# A nanobody against a Saganbacteria DUF167 protein

A methionine on a helix sits at the centre of this site, with a phenylalanine beside it and a strand carrying isoleucine and valine close by. The target is a DUF167 domain-containing protein from Saganbacteria, possibly a single domain of it, and the binder is a nanobody. All structures and binding outcomes here are computed predictions, not assay measurements.

Target sequence: MASKSGLKSNNFMTEILVEIRVVLNADHNELKGSRLYLASPEHNNQTNEILIDLMAEHYNVKKNKIKIMKGLNSLQKTIKII

Starting nanobody: QVQLVESGGGLVQAGGSLRLSCAASGSVSNILAMGWYRQAPGKQRELVAAIIMLGEIGYADSVKGRFTLSRDNAKNTVYLQMNSLKPEDTAVYYCNVRKGERYWGQGTQVTVSS

In silico complex, binder last:
């Protein structure tokens, strides 16, 4: 976690970091817990847009408040929600 | 809408313990974070402890090692176990939930006598 476990830290609840694992070859696209299930057989440039769209809907935040901090091209991603 | 019910505050001697609880109800699916803030008279409200539901628990340096945040099986209730209490822990403690917007409890008074 890049957030401040010592809570220096007006930001811990306002700049939230989560870890998301992408699981390919699913029956349908679904964000469930810390897993993004995708019907696609591969990670591609649409994967990140689908992730951001689903997270925005799921958590009721605007898309521009969701940033991929690590793992842009990886199945394991660190996401910041502002 | 999320409704928060806090309980567990009170008066305790220095060195004592209290356990606060915050139960969230209403539209409680997809909560992103839950935590506790406190505000002493004349001071700014400060974050004490919080849990990111898909992630980690964080503590203010001033309470680290003395306070423990936990949640029950329902995952919509969090507890703050406060041990080794000091007079400087005296404050109104507020539960906060983040689900898109942030929701606040009414506050519960904690008073630690020397």
């Amino acid at each position: 976690m890049a957030s401040k476990s010592g809570l220096k830290s007006n930001n811990f609840m306002t700049e939230i970091l989560v870890e998301i694992r992408v699981v390919l070859n699913a029956d349908h696209n679904e964000l469930k817990g810390s897993r993004l299930y995708l019907a696609s057989p591969e990670h591609n440039n649409q994967t990140n847009e689908i992730l951001i769209d689903l997270m925005a809907e799921h958590y009721n935040v605007k898309k521009n408040k969701i940033k991929i901090m690590k793992g842009l091209n990886s199945l394991q991603k660190t996401i910041k929600i502002i | 809408q999320v409704q928060l019910v806090e309980s567990g505050g009170g008066l305790v001697q220095a060195g004592g313990s209290l356990r606060l609880s915050c139960a969230a109800s209403g539209s409680v699916s997809n909560i992103l974070a839950m935590g506790w803030y406190r505000q002493a008279p004349g001071k700014q409200r400060e974050l004490v402890a919080a849990i990111i539901m898909l992630g980690e628990i964080g503590y203010a340096d001033s309470v680290k090692g003395r306070f423990t945040l936990s949640r029950d099986n329902a995952k919509n209730t969090v507890y703050l176990q406060m041990n080794s209490l000091k007079p400087e822990d005296t404050a109104v403690y507020y539960c906060n939930v983040r689900k898109g917007e942030r929701y606040w409890g009414q506050g519960t008074q904690v008073t630690v006598s020397s």

Numbering is sequential along each chain, not by an antibody scheme. The methionine is target Met13, initially surrounded by binder Ala33, Tyr37, Leu47, Ala50 and Asn96. Each variant carries substitutions in the binder and is built on, and compared with, the best design so far.

## CDR1 and CDR2 along the methionine helix

Variant p.Gly58Leu, modelled against the target, shows a large loss in predicted affinity. Gly58, in CDR2, only grazes target Leu7 and Phe12. Leucine could offer them more nonpolar surface, but the model cannot place this variant reliably, so contacts do not explain the loss.

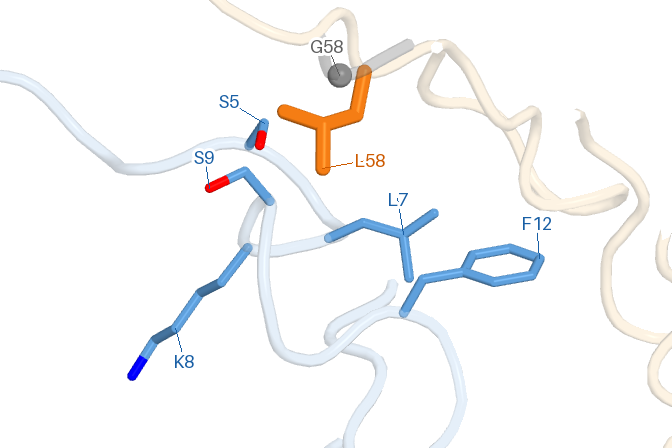
The p.Gly58Leu substitution near target Leu7, Ser9 and Phe12, with the old side chain gray, the new one orange and target residues blue. These views use one predicted model apiece and draw its polar contacts as dashes; the discussion ignores those that don't recur across predictions.

Where p.Ile31Asn/p.Ala33Tyr/p.Tyr59His is made, predicted affinity falls sharply. In the starting design, binder Ile31 brushes target Tyr59, Ala33 rests on target Met13, and the binder's own Tyr59 shares a backbone hydrogen bond with target Leu7. Tyrosine at 33 may crowd the methionine, but the complex is uncertain and no substitution can be singled out.

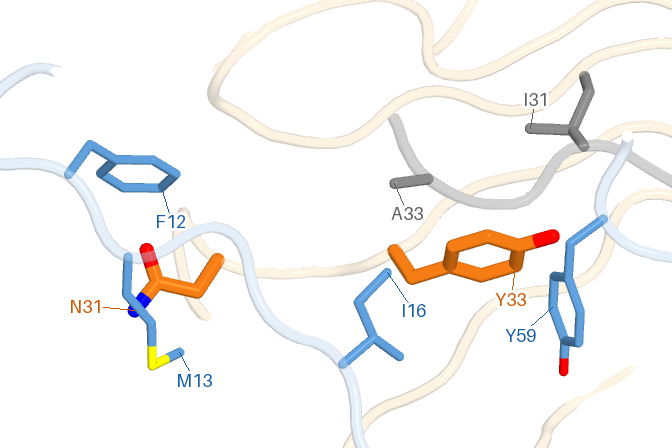
The p.Ala33Tyr and p.Ile31Asn substitutions with target Phe12, Met13, Ile16 and Tyr59.

It would seem that p.Ala33Ser leaves predicted affinity much lower. No dependable pose emerges, although serine adds only a hydroxyl to the methyl that meets target Met13. This suggests that polarity is unwelcome here, perhaps because the hydroxyl would be buried without a partner.

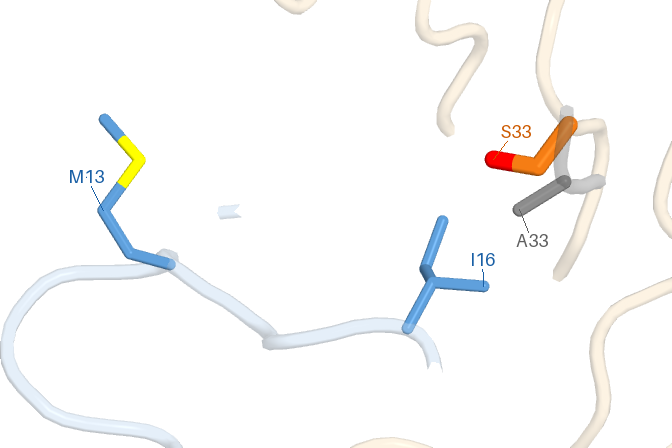
The p.Ala33Ser substitution beside target Met13 and Ile16.

Variant p.Gly35Ile brings a large predicted loss in affinity. Binder Gly35, in CDR1, just reaches target Met13, and with isoleucine the binding mode is unresolved. The branched side chain plausibly takes space that the methionine needs.

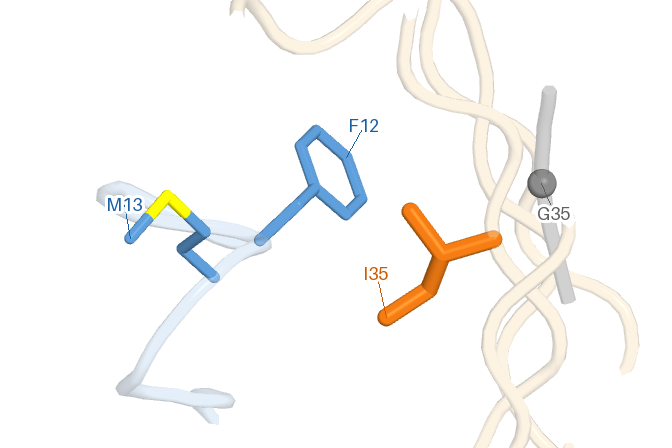
The p.Gly35Ile substitution with target Phe12 and Met13.

## CDR2 and CDR3 at the target's strands

Where p.Ile52His/p.Gly58Leu is made, predicted affinity drops. Binder Ile52 lies against target Phe12 and Ile16, with Gly58 at the edge of that patch. The variant has no reliable pose, and since Leu58 alone already costs predicted affinity in this background, the histidine cannot be judged.

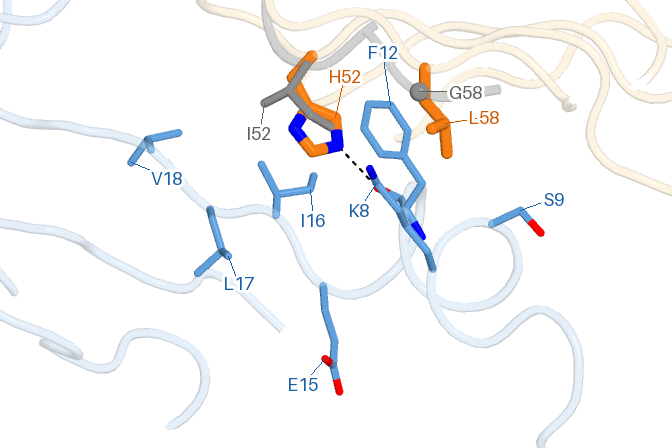
The p.Ile52His and p.Gly58Leu substitutions near target Ser9, Phe12 and Ile16.

It would seem that p.Met34Trp/p.Arg98Ile/p.Arg102Gln leaves expected affinity far lower. Binder Met34 skims target Met13 and Arg102 leans on target Thr14, while Arg98 hydrogen-bonds to the backbone of target Met13, Thr14 and Ile82. Isoleucine's side chain cannot make such bonds, but the bulky tryptophan could also be responsible, and the modelled complex is too uncertain to tell.

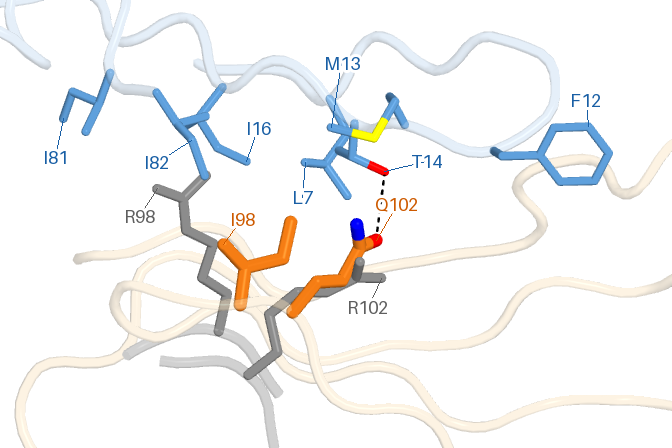
The p.Arg98Ile and p.Arg102Gln substitutions with target Met13, Thr14 and Ile82.

Variant p.Ile52His/p.Leu54Gln/p.Arg102Gln gives a predicted gain in affinity. Binder His52 keeps isoleucine's packing against target Phe12 and Ile16 and adds a hydrogen bond to the Phe12 backbone. Gln54 retains leucine's contact with target Val18, gives up target Gly33 and bonds to the target Glu19 backbone. Gln102 only brushes target Met13 and Thr14. Elsewhere, binder Leu32 leaves target Ile16, and Arg98 loses its bond to target Met13.

The gain probably comes from side chains that satisfy exposed backbone while still covering nonpolar surface, though none is isolated. All three substitutions are carried forward.

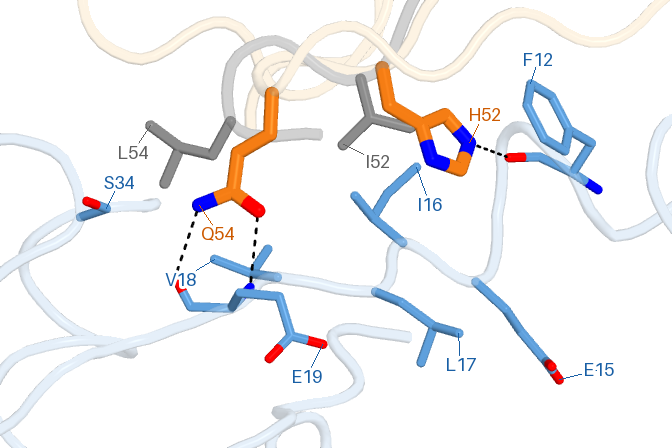
The p.Leu54Gln and p.Ile52His substitutions with target Phe12, Ile16, Val18 and Glu19.

## Around the target's phenylalanine and N-terminal loop

Where p.Ala33Leu/p.His52Val/p.Gly58Leu is made, predicted affinity falls steeply. Valine cannot supply the bond from binder His52 to target Phe12, Leu33 brings bulk to target Met13, and Leu58 replaces a glycine that hardly meets the target. With no trustworthy pose, their effects cannot be separated.

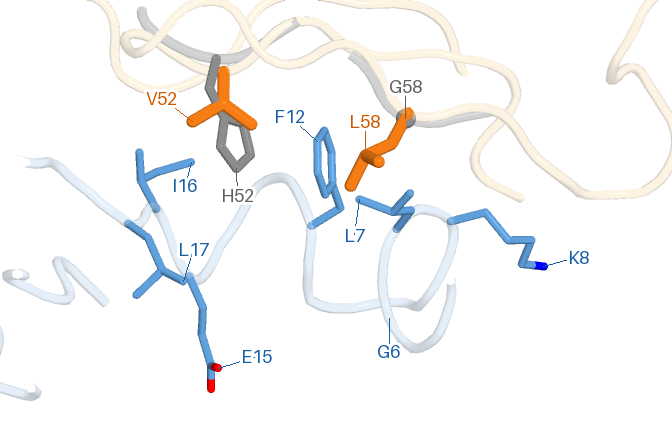
The p.Gly58Leu and p.His52Val substitutions near target Leu7, Phe12 and Ile16, with the variant laid onto the earlier design's pose.

It would seem that p.Tyr59Phe leaves predicted affinity about where it was. Binder Tyr59 by now only grazes target Leu7, and phenylalanine is similarly peripheral, skimming target Ser5, Gly6 and Leu7. The hydroxyl appears to contribute little, and tyrosine stays.

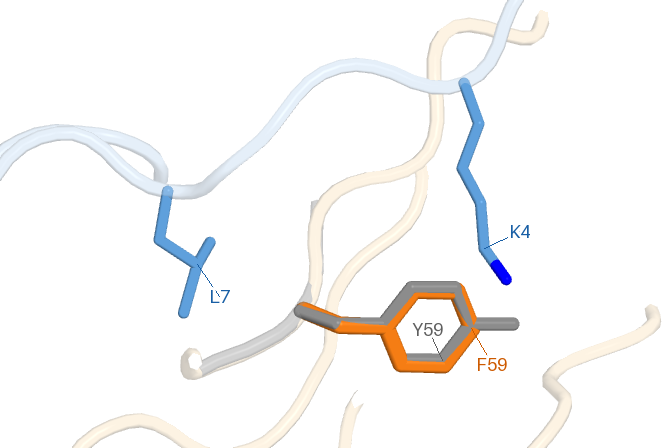
The p.Tyr59Phe substitution beside target Lys4 and Leu7.

Variant p.Ala50Ile shows a large loss in computed affinity. Binder Ala50, in CDR2, fits against both target Phe12 and Met13, whereas the isoleucine variant cannot be placed with confidence. Both residues are nonpolar, so lack of room is the likely cause.

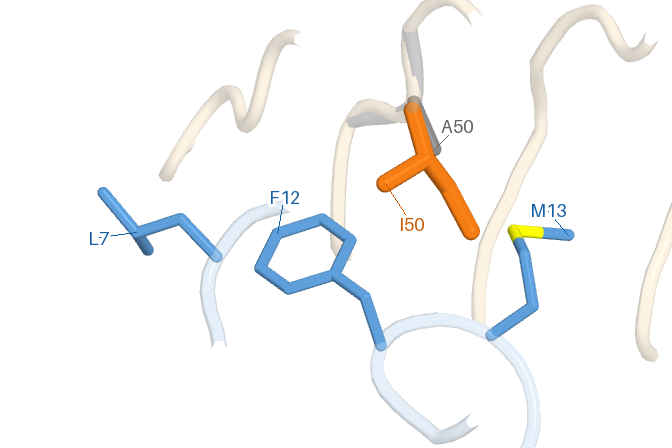
The p.Ala50Ile substitution with target Leu7, Phe12 and Met13, the variant laid onto the earlier design's pose.

## CDR3 and its neighbours

Where p.Leu32Phe/p.Gly58Asp/p.Arg98Lys is made, predicted affinity drops markedly. Binder Leu32 nestles against target Tyr59 and Ile81, Gly58 lies near target Phe12, and Arg98 bonds to the backbone of target Thr14 and Ile82. Lysine keeps the charge but lacks arginine's broad hydrogen-bonding group, phenylalanine adds bulk, and aspartate puts charge near an aromatic ring. Any could matter, and the pose is unresolved.

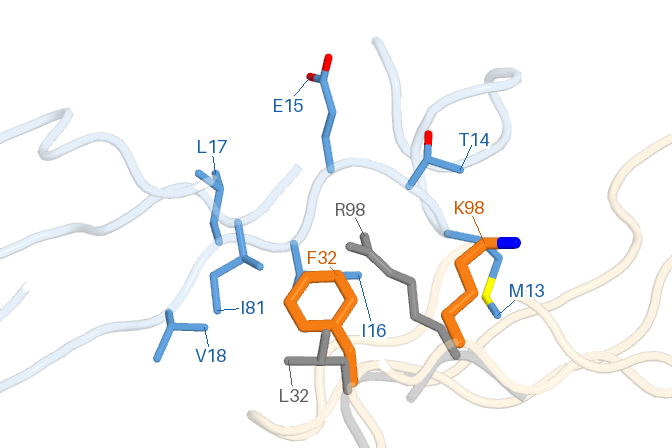
The p.Arg98Lys and p.Leu32Phe substitutions near target Met13, Thr14, Ile16 and Ile81, with the variant laid onto the earlier design's pose.

It would seem that p.Asn96Gln leaves expected affinity essentially unchanged. Both amides rest against target Met13, so this side of the methionine apparently accommodates an extra methylene without benefit. Asparagine is retained.

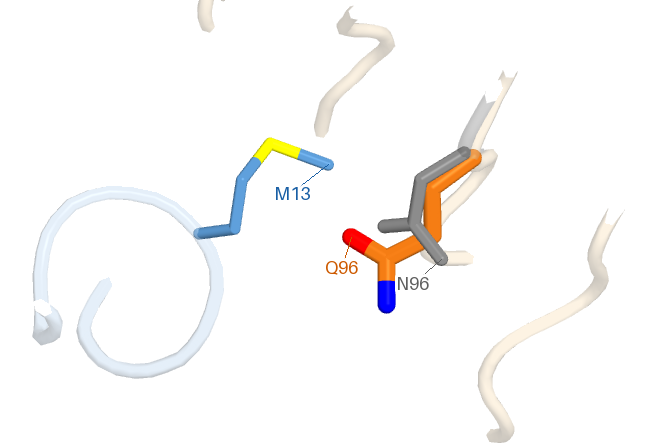
The p.Asn96Gln substitution beside target Met13.

Variant p.Gly100Ala yields a gain in predicted affinity. Alanine, like glycine, only lightly touches target Tyr59, Asn60 and Val61, so local contacts do not explain it. Elsewhere, binder Leu32 regains target Ile16, Leu47 meets target Asn10, and Arg98 recovers its bond to the target Met13 backbone. Alanine restricts backbone freedom and may steady CDR3. It is carried forward.

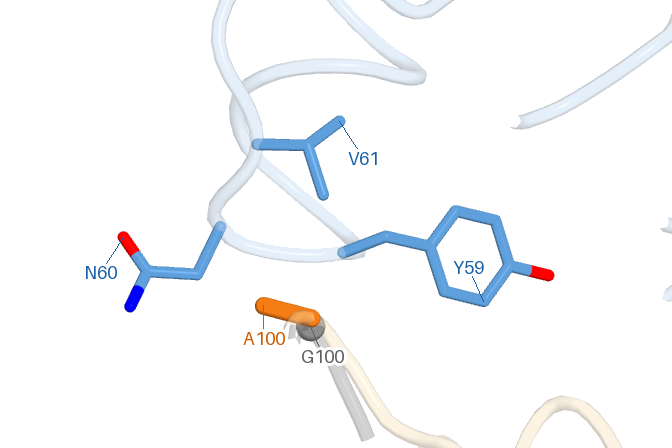
The p.Gly100Ala substitution with target Tyr59, Asn60 and Val61.

## The flanks of CDR2 and CDR1

Where p.Met53Ile/p.Gly58Leu is made, predicted affinity climbs. Binder Met53 packs against target Val18 and Tyr59, whereas Ile53 only brushes these and target Ile16. Leu58 now lies against target Ser3, Ser9 and Phe12, where glycine barely reached the ring. Binder Leu47 trades target Asn10 and Met13 for Ser9, and Arg98 gains target Ile16.

Leucine's added packing may help, yet the same substitution alone gave a large predicted loss in the starting design. Its effect seems to depend on Ile53, the earlier accepted substitutions, or both. The pair is carried forward.

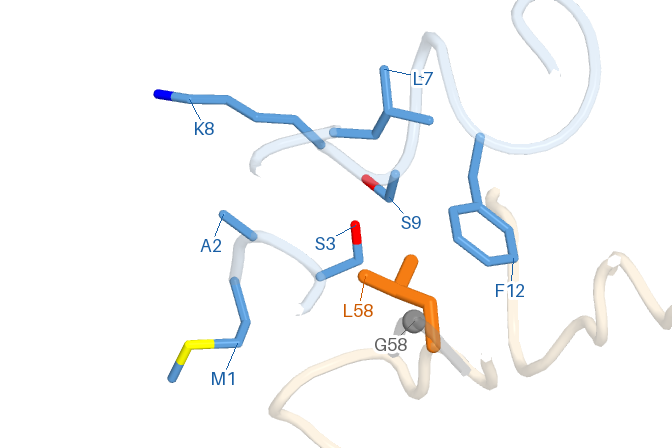
The p.Gly58Leu substitution with target Ser3, Ser9 and Phe12.

It would seem that p.Leu32Val/p.Ala50Tyr/p.His52Trp leaves predicted affinity much lower. The binder adopts a different pose. Its Tyr50 meets target Ile16 instead of Phe12 and Met13. Trp52 loses histidine's bond to target Phe12 and lies on target Ile16, Tyr59 and Ile81, the patch Leu32 occupied, while Val32 moves to target Asn60. The larger rings may not fit the original arrangement.

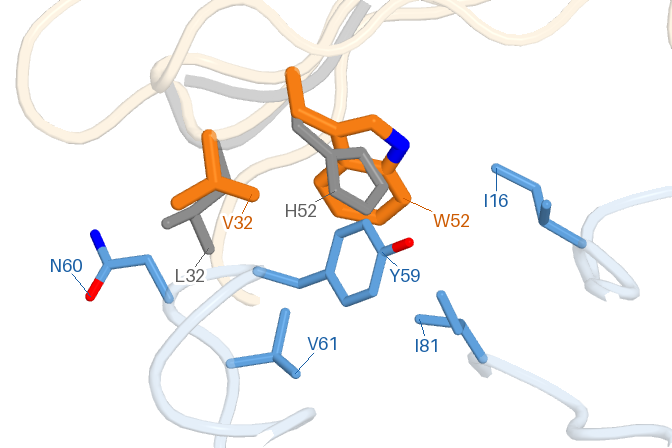
The p.His52Trp and p.Leu32Val substitutions near target Ile16, Tyr59, Asn60 and Ile81, with the old binder laid onto the new pose.

Variant p.Asn30Gln/p.Leu32Phe/p.Ile51Leu shows a large predicted loss in affinity. Binder Asn30 hydrogen-bonds to the side chain and backbone of target His58, Leu32 covers target Ile16, Tyr59 and Ile81, and Ile51 grazes target Phe12. A longer amide could miss those bonds and phenylalanine could overfill the patch, but without a reliable pose both remain conjecture.

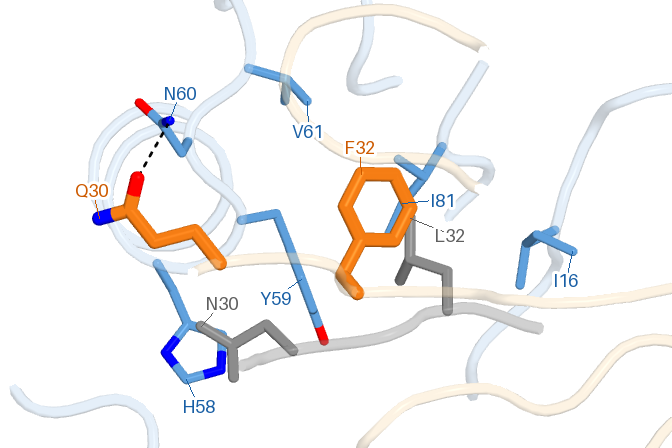
The p.Leu32Phe and p.Asn30Gln substitutions with target Ile16, His58, Tyr59 and Ile81.

## The resulting interface

The best design overall carries p.Ile52His/p.Met53Ile/p.Leu54Gln/p.Gly58Leu/p.Gly100Ala/p.Arg102Gln. It is predicted to bind far better than the start, with a confidently modelled interface.

Final nanobody: QVQLVESGGGLVQAGGSLRLSCAASGSVSNILAMGWYRQAPGKQRELVAAIHIQGEILYADSVKGRFTLSRDNAKNTVYLQMNSLKPEDTAVYYCNVRKAEQYWGQGTQVTVSS

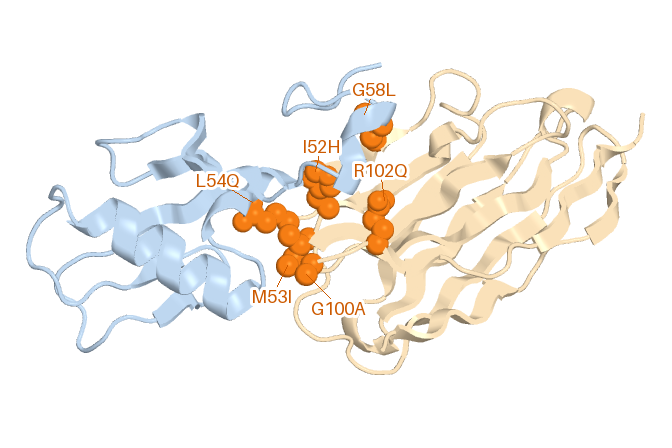
The whole final complex, with the target pale blue, the binder pale orange and side chains that differ from the start as orange spheres.

## What the target wants from a binder

The predictions favor leaving room for target Met13 and Phe12: alanine at binder positions 33 and 50 and glycine at 35, alongside Tyr37 and either asparagine or glutamine at 96. Nonpolar packing comes from binder Leu32 on target Ile16, Tyr59 and Ile81, and from Leu47 on target Ser9 and Phe12. Leu58 joins the latter patch, but is favored only in the later background with Ile53.

Around this core, the predictions favor side chains that hydrogen-bond to the target's backbone: Asn30 to His58, His52 to Phe12, Gln54 to Glu19, and Arg98 to Met13, Thr14 and Ile82. Binder Glu56 also bonds to target Ser3, Lys4 and Ser5, though it is never varied. Alanine is preferred to glycine at binder position 100.

The clearest things to avoid are bulk at binder positions 35 and 50 and a hydroxyl at 33. Replacing binder Asn30, Leu32 or Arg98 also looks risky, although those predicted losses all come from combined substitutions.